# Fitting an antibody Fv to a DUF2922 protein

The target is a DUF2922 domain-containing protein from Anaerovibrio, possibly a single domain of it: MAKKLNMVFTRGESGTKTISLADPKDGITASEVKGVMQNIIDKDVFLFETGSPIDGIKRAYIRETIITELPEA

The starting binder is an antibody Fv: VH: QVQLVQSGAEVVKPGASVKVSCKASGYFDTANPLHWVRQAPGQGLEWIGSILPALGYTNYAQKFQGRATLTVDTSISTAYMELSRLRSDDTAVYYCTRAVDKKHLSLDVWGKGTTVTVSS VL: DIVMTQTPLSLSVTPGQPASISCKSSQSLLNGSGNNLLSWYLQKPGQSPQSLIYKASNRFSGVPDRFSGSGSGTDFTLKISRVEAEDVGVYYCGQHTFFSATFGSGTKVEIK

A model of the two together, with the target as the first chain:
Amino acid sequence: MAKKLNMVFTRGESGTKTISLADPKDGITASEVKGVMQNIIDKDVFLFETGSPIDGIKRAYIRETIITELPEA
Amino acid sequence: QVQLVQSGAEVVKPGASVKVSCKASGYFDTANPLHWVRQAPGQGLEWIGSILPALGYTNYAQKFQGRATLTVDTSISTAYMELSRLRSDDTAVYYCTRAVDKKHLSLDVWGKGTTVTVSS
Amino acid sequence: DIVMTQTPLSLSVTPGQPASISCKSSQSLLNGSGNNLLSWYLQKPGQSPQSLIYKASNRFSGVPDRFSGSGSGTDFTLKISRVEAEDVGVYYCGQHTFFSATFGSGTKVEIK
Repeated sequence: MAKKLNMVFTRGESGTKTISLADPKDGITASEVKGVMQNIIDKDVFLFETGSPIDGIKRAYIRETIITELPEA
Repeated sequence: QVQLVQSGAEVVKPGASVKVSCKASGYFDTANPLHWVRQAPGQGLEWIGSILPALGYTNYAQKFQGRATLTVDTSISTAYMELSRLRSDDTAVYYCTRAVDKKHLSLDVWGKGTTVTVSS
Repeated sequence: DIVMTQTPLSLSVTPGQPASISCKSSQSLLNGSGNNLLSWYLQKPGQSPQSLIYKASNRFSGVPDRFSGSGSGTDFTLKISRVEAEDVGVYYCGQHTFFSATFGSGTKVEIK
């Protein structure tokens, strides 16, 4: 059971790029994630195929799968 | 203005673990990754892994996956690198480093290094 | 991991002669804005590496103009037009994406 942080950026007029990080810390805040996303944009540090650069923040979310076992009768 | 102050030299036996600390003086930008790099005697620079403190996210070089553990305590602005199951070829100077300047994007802040000697 | 391949491993240079160091990356170092995220460092004995070139071709402040970087994508070159005694040391190319920081094996430059 793993959590993934998905950071969705804008890229040009209509494009997006999602960066997914496994196992972020518990209790992560929107402010912390936005700070990281802005730093990625400001430093322009991602290596991509040719095209428009990452230029804005679109959204961020955590996806987690929870499995709840039901007892056998 | 940022300095990275590393813990002192260590002499350890094969099979043991070592934990090296790296404390930032001044502003500790948790949204900026911190990298660990080592240099064995007479050898080049070798990346161990990186940590992004704000997210608690770590990325390790393939060679160190499963042996290296990077952590951070943001309340005291200190990053840690732990290396387990040490062998003699782990003898090296271990550096923490960051790319602080947004314009250059080079690793422009380095700790002075922590010498780890693995001796039987 | 992005692998950086650096050649030669050593250079022995007569003072005043040129030197050239090659660095190849296992993948393109171009970012979305068209900048090459490749740095060059000089490590003098007993010191941490110091920055020479950023974004493949830009000198850091205080770096003499006899140092020049060139290249794009996967192939990069550092040239020293006239090697001086103060240029002795080990030169590294490096890439520093947000989540990793890998280096070439180094090129030792000596005066003969």

The site spans the target's helix from Glu32 to Lys43, neighbouring strands and loops, and the stretch from Asp44 to Ile54. Binder residues carry a VH or VL label, and all others are the target's. Numbering runs sequentially along each chain, without an antibody scheme.

Structures and outcomes here are computed, not measured: each shift in binding reflects how a predictive model judges that variant's interface. Each design is made from, and compared with, the baseline, the best design so far.

## The hydrophobic patch and the Asp44 loop

Q: What does VH L55P do to the starting design?

A: The model finds it less likely to bind. VH Leu55 nestles against Leu5, Ile28, Val33 and Val36 and forms a main-chain hydrogen bond with Lys25. Proline keeps that bond and Ile28 and picks up Leu21, but its compact ring seems too short to cover the rest of this hydrophobic patch.

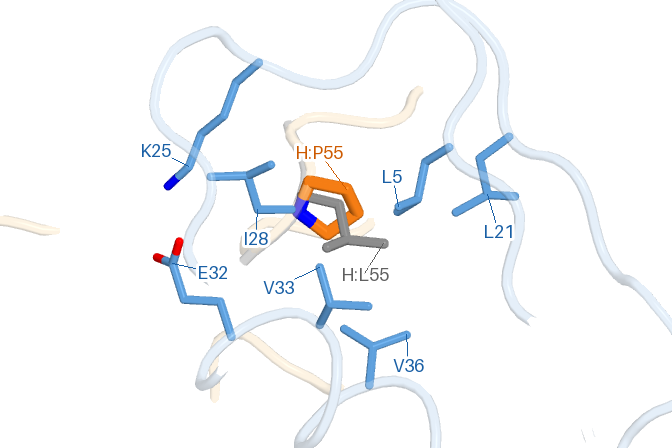
VH L55P near Leu5, Lys25, Ile28, Val33 and Val36, with the old side chain gray, the new one orange and target residues blue. Each close-up shows one of several predicted models, with close polar atoms joined by dashes; a bond that most other predictions lack is treated as absent in the text.

Q: How do VL N31E, T97N and F99L fare together?

A: The design ranks worse. VL Asn31 hydrogen-bonds to Asp44, whereas glutamate sets one negative charge beside another. VL Asn97 gives up threonine's contact with Leu47, and VL Leu99 only grazes Leu21, where phenylalanine meets both Leu21 and Phe46. Repulsion and lost packing could each contribute.

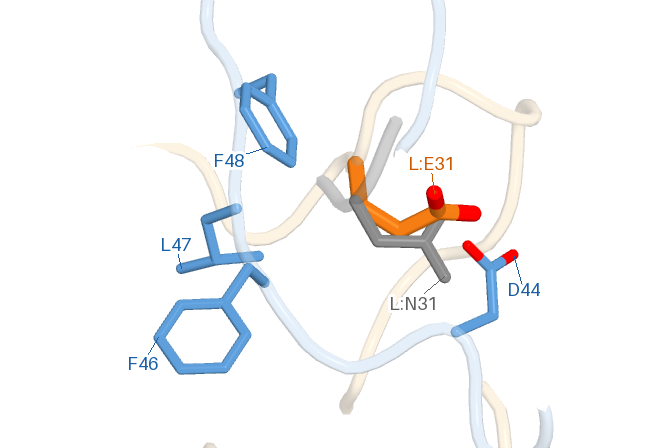
VL N31E with Asp44, Phe46, Leu47 and Phe48.

Q: What about VH L55I with VL L30F?

A: The pair is predicted to be harmless, with no gain. Isoleucine, as large and as nonpolar as leucine, preserves the contacts of VH 55. VL 30 only brushes Leu47 and Phe48 with either side chain.

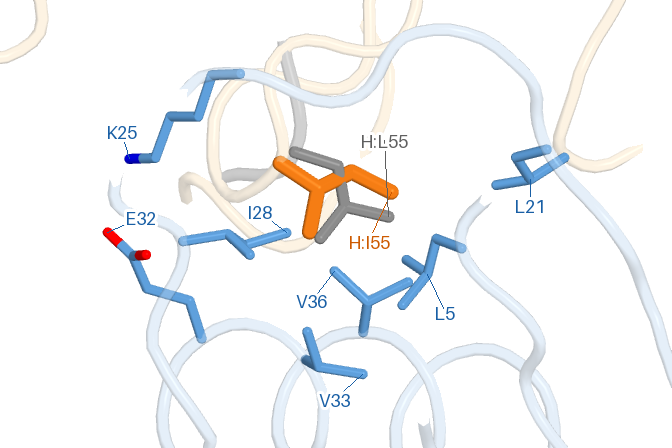
VH L55I among Leu5, Ile28, Val33 and Val36.

Q: What follows from VL F98L?

A: The ranking holds about level. VL Phe98 lies against Asn39, Ile40 and Val45, while the smaller leucine keeps only Ile40. That remaining hydrophobic contact may be enough in this setting.

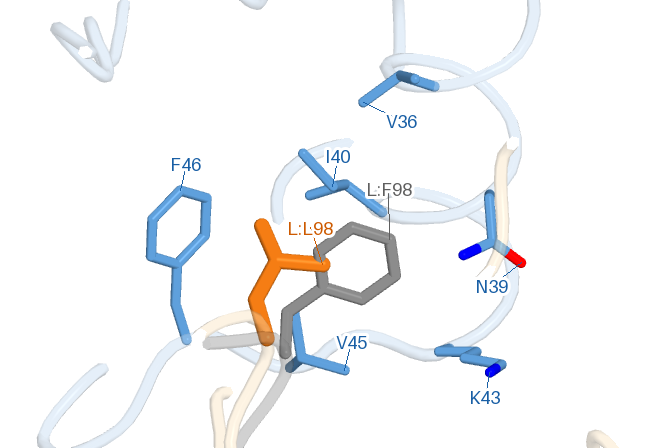
VL F98L with Asn39, Ile40 and Val45.

Q: How does VL N31S compare?

A: By the model, it is about as likely to bind. Serine loses asparagine's bond to the Asp44 backbone but still bonds to its side chain, and VL Asn35 adds another. A small neutral hydrogen-bond donor appears sufficient beside this acid.

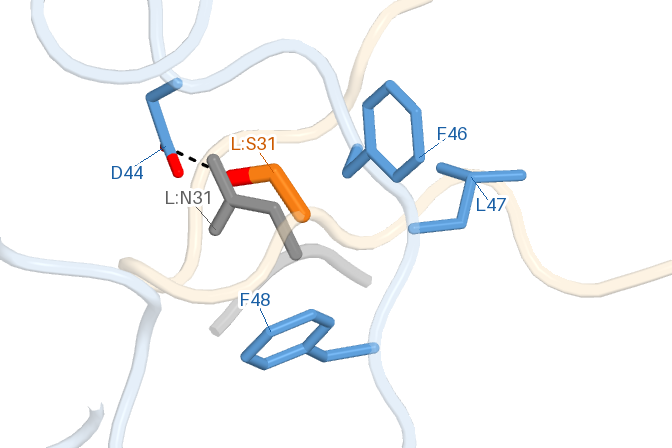
VL N31S beside Asp44 and Phe46.

Q: And VL L30F on its own?

A: It ranks about the same. VL 30 goes from a glancing touch to a main-chain hydrogen bond with Phe48, which does not involve the new ring and brings no evident benefit.

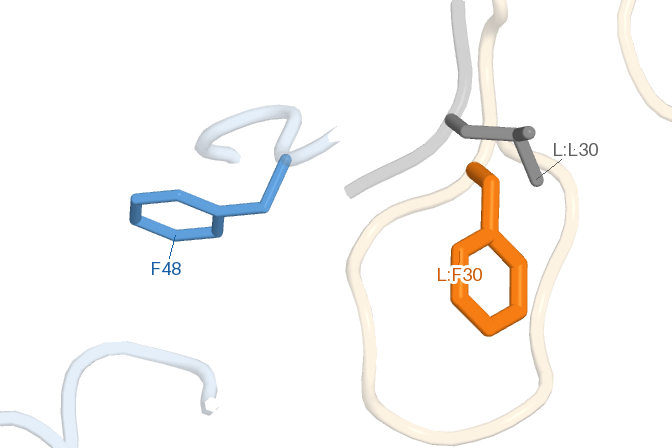
VL L30F next to Phe48.

Q: What happens with VH N32Q, VH L55W and VL S28L?

A: This is expected to be a far weaker binder. VH Gln32 keeps the hydrogen bond to Lys43, and VL 28 stays on the fringe near Leu47. VH Trp55 reaches Met7 and Leu21 but loses Ile28, Val33 and the Lys25 bond. Its bulk is the likeliest cause, though the change is not tested alone.

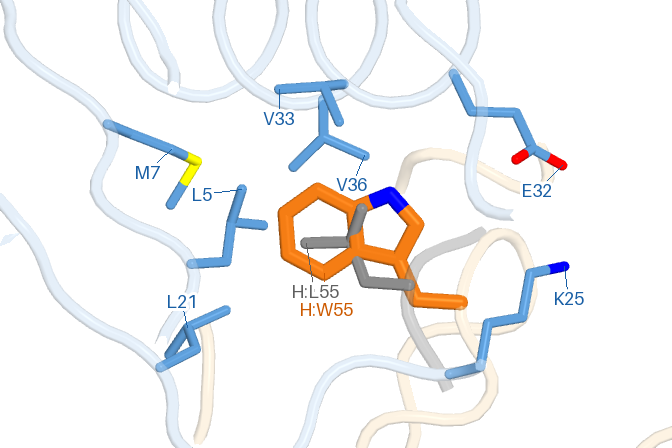
VH L55W with Leu5, Met7, Leu21, Lys25 and Val36.

## Lys43 and the surfaces on either side

Q: What comes of VH D101G with VL G32S?

A: The design ranks better and becomes the baseline. VH Asp101 has no lasting target contact, but glycine's backbone hydrogen-bonds to Lys43. The VH His104 backbone does too, while VH Asn32 lets go. VL 32, which only skims the target as glycine, now rests against Glu49. Glycine's flexibility may help CDR-H3 close around the lysine, but either change could be responsible.

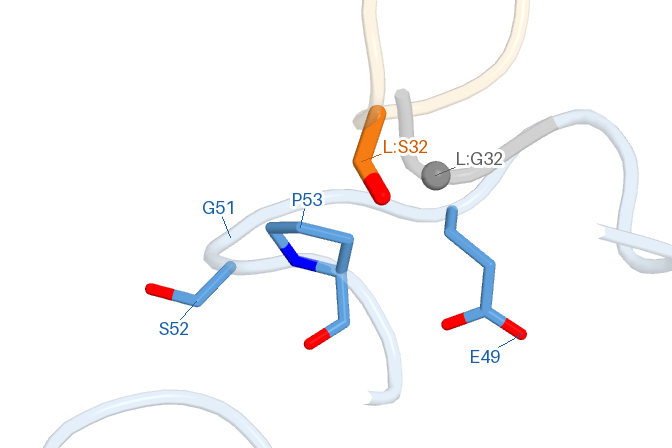
VL G32S near Glu49, Gly51, Ser52 and Pro53.

Q: Where does VL L30M leave this baseline?

A: Predicted binding is essentially unchanged. Methionine, like phenylalanine earlier, turns a faint contact with Phe48 into a main-chain hydrogen bond. The position seems indifferent among these hydrophobic side chains.

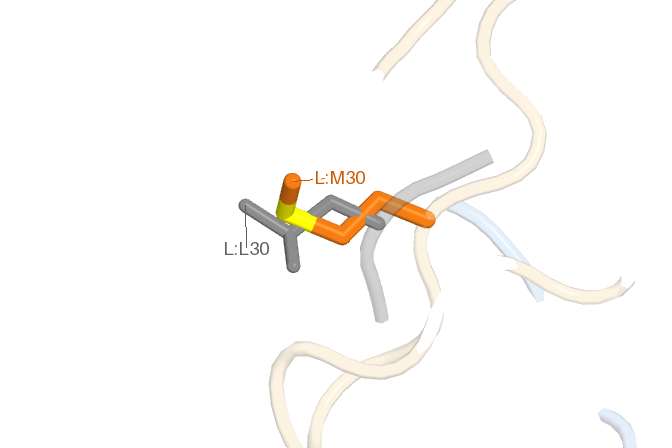
VL L30M, with no target residue close enough to draw.

Q: How does the model judge VH A99K, K102Y and L105Q?

A: It finds the design far less likely to bind. The VH Ala99 backbone bonds to Lys43, whereas VH Lys99 brings a like charge close, and the bonds from VH Gly101 and His104 vanish too. VH Gln105 trades leucine's packing against Lys43 and Val45 for a bond to the Lys43 backbone. VH 102 stays marginal. Disrupting the cradle around Lys43 plausibly explains the fall.

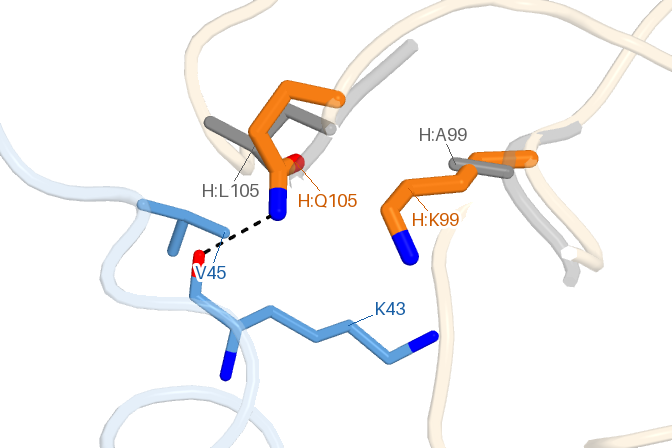
VH L105Q and A99K with Lys43 and Val45.

Q: What is the result of VH L55N, VH L105E and VL S28K?

A: Together they are predicted to be very harmful. VH Asn55 keeps Lys25 and Ile28 but abandons Leu5, Val33 and Val36. VH Glu105 still touches Val45 but no longer Lys43, despite their opposite charges. VL 28 remains peripheral. Swapping leucines for polar side chains on nonpolar surfaces is the probable cost, though their shares are unknown.

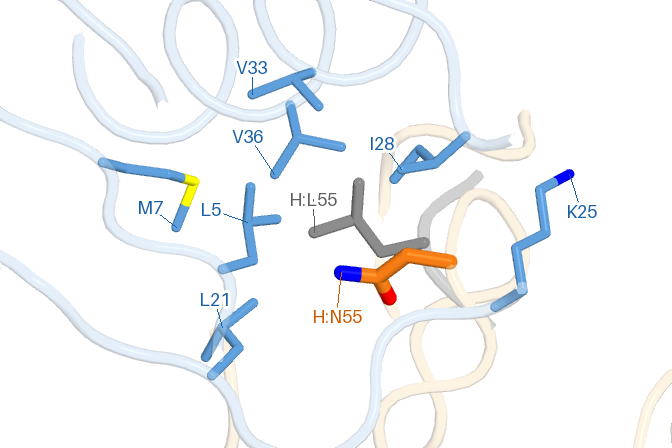
VH L55N with Leu5, Lys25, Ile28, Val33 and Val36.

## The VL loops along the helix and beyond it

Q: What does VL T97D do?

A: The model expects a stronger binder, and the change is carried forward. In this baseline, neither threonine nor aspartate holds a steady target contact, so direct contacts do not explain the gain. The effect may be indirect: VH Asn32 now meets Asn39, VL Phe99 reaches Ile19, and VL Leu30 bonds to the Phe48 backbone.

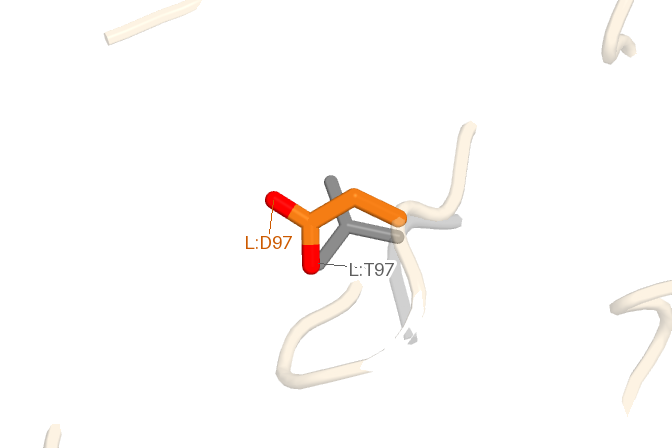
VL T97D, with no target residue near enough to show.

Q: How does VL L37Q fare?

A: It ranks level with the baseline. VL Leu37 leans on Val45 and Leu47, while glutamine instead hydrogen-bonds to the backbone of Lys43 and Asp44. VL Asn35 also loses its Asp44 bond. The gains and losses seem to cancel.

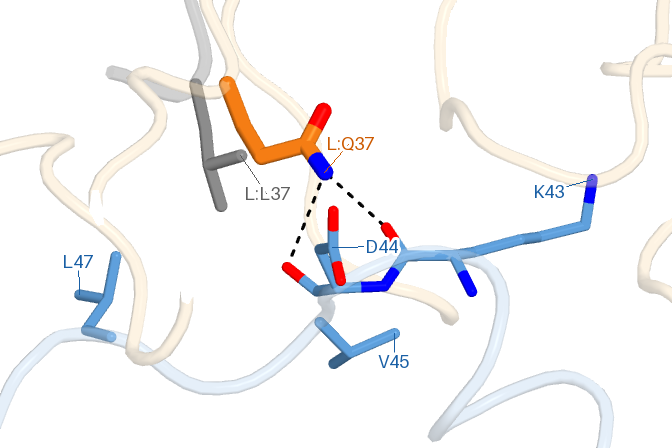
VL L37Q with Lys43, Asp44, Val45 and Leu47.

Q: What about VH A31P with VL F98I?

A: The pair is predicted to be harmful. VH Pro31 keeps alanine's contacts with Val36 and Asn39 and adds Gly35. VL Phe98 by now spans Val36, Asn39, Ile40, Lys43 and Val45, of which isoleucine retains only Ile40. That loss may matter, but leucine was tolerated there in the starting design, so isoleucine's branching or the proline could be the cause.

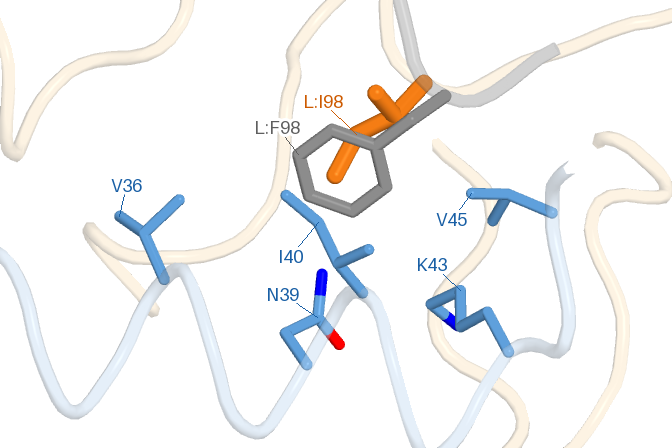
VL F98I with Val36, Asn39, Ile40, Lys43 and Val45.

Q: And VL L37I?

A: The predicted effect is neutral. Isoleucine keeps Val45 and drops Leu47. As with glutamine, this suggests that VL 37 need not touch Leu47.

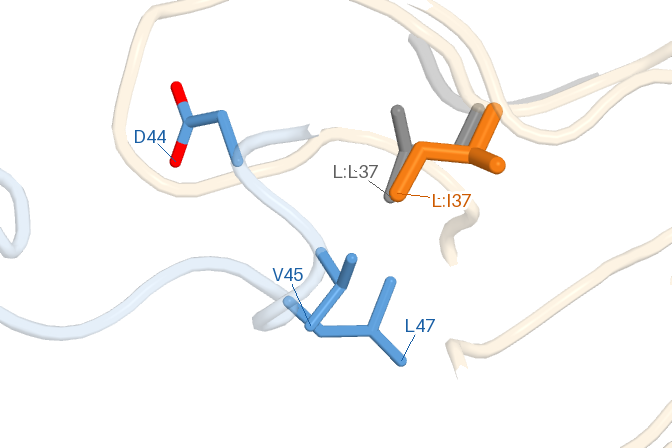
VL L37I near Asp44, Val45 and Leu47.

Q: What happens when VL N31T, S32Y and L37Q are combined?

A: The design is more likely to bind, by the model, and all three changes are kept. VL Tyr32 retains serine's main-chain bond with Phe46 and its Pro53 contact, spreads across Phe46, Leu47, Phe48, Ser52 and Ile54, and hydrogen-bonds to Arg11 and the Thr50 backbone. VL Thr31 keeps a bond to Asp44, and VL Gln37 again swaps packing for backbone bonds. Since L37Q alone makes no difference, tyrosine's broad ring and polar tip are the most plausible source of the gain, though no design isolates them.

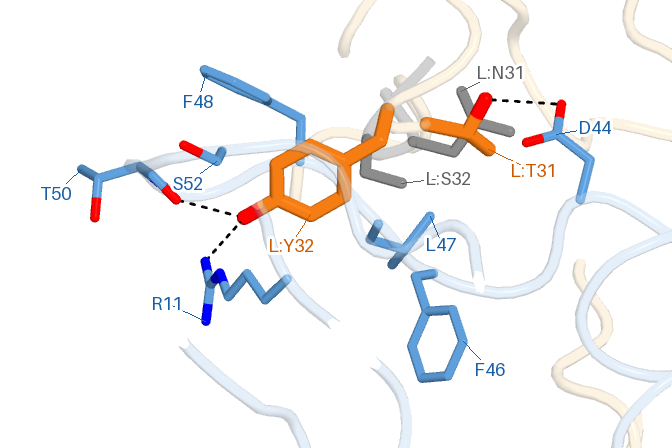
VL S32Y and N31T with Arg11, Asp44, Phe46, Leu47, Phe48, Thr50 and Ser52.

## The whole interface

That last design is the best overall and ranks far better than the start, with a confidently predicted interface. It carries VH D101G and VL N31T, G32Y (by way of serine), L37Q and T97D.

Its sequence is: VH: QVQLVQSGAEVVKPGASVKVSCKASGYFDTANPLHWVRQAPGQGLEWIGSILPALGYTNYAQKFQGRATLTVDTSISTAYMELSRLRSDDTAVYYCTRAVGKKHLSLDVWGKGTTVTVSS VL: DIVMTQTPLSLSVTPGQPASISCKSSQSLLTYSGNNQLSWYLQKPGQSPQSLIYKASNRFSGVPDRFSGSGSGTDFTLKISRVEAEDVGVYYCGQHDFFSATFGSGTKVEIK

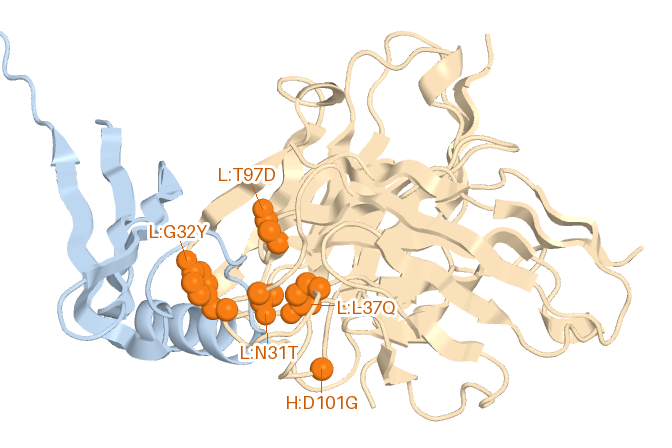
The final complex, with the target pale blue, the binder pale orange and side chains that differ from the start as orange spheres.

On the patch formed by Leu5, Ile28, Val33 and Val36, the predictions favor leucine or isoleucine at VH 55. Proline ranks worse, as do designs containing tryptophan or asparagine there.

Around Lys43, they favor backbone hydrogen bonds from VH Ala99, Gly101 and His104, with leucine at VH 105. Designs with lysine at VH 99 or a polar residue at VH 105 fare badly, always alongside other changes.

Asp44 is best met by a neutral donor at VL 31, such as asparagine, serine or threonine. In the final model, VL Ser33 and Asn35 also bond to it, and VL Lys55 adds a salt bridge. Another acid beside it looks unwise.

The best-ranked design lays VL Tyr32 along the loop from Phe46 to Ile54 and keeps phenylalanines at VL 98, against the helix, and VL 99, against Ile19 and Leu21. Aspartate is favored at VL 97 for reasons that remain unclear, while VL 30 and 37 tolerate each replacement tried. Overall, the predictions favor well-fitted nonpolar side chains on this target's hydrophobic surfaces, with hydrogen-bond partners and no like charges around Lys43 and Asp44.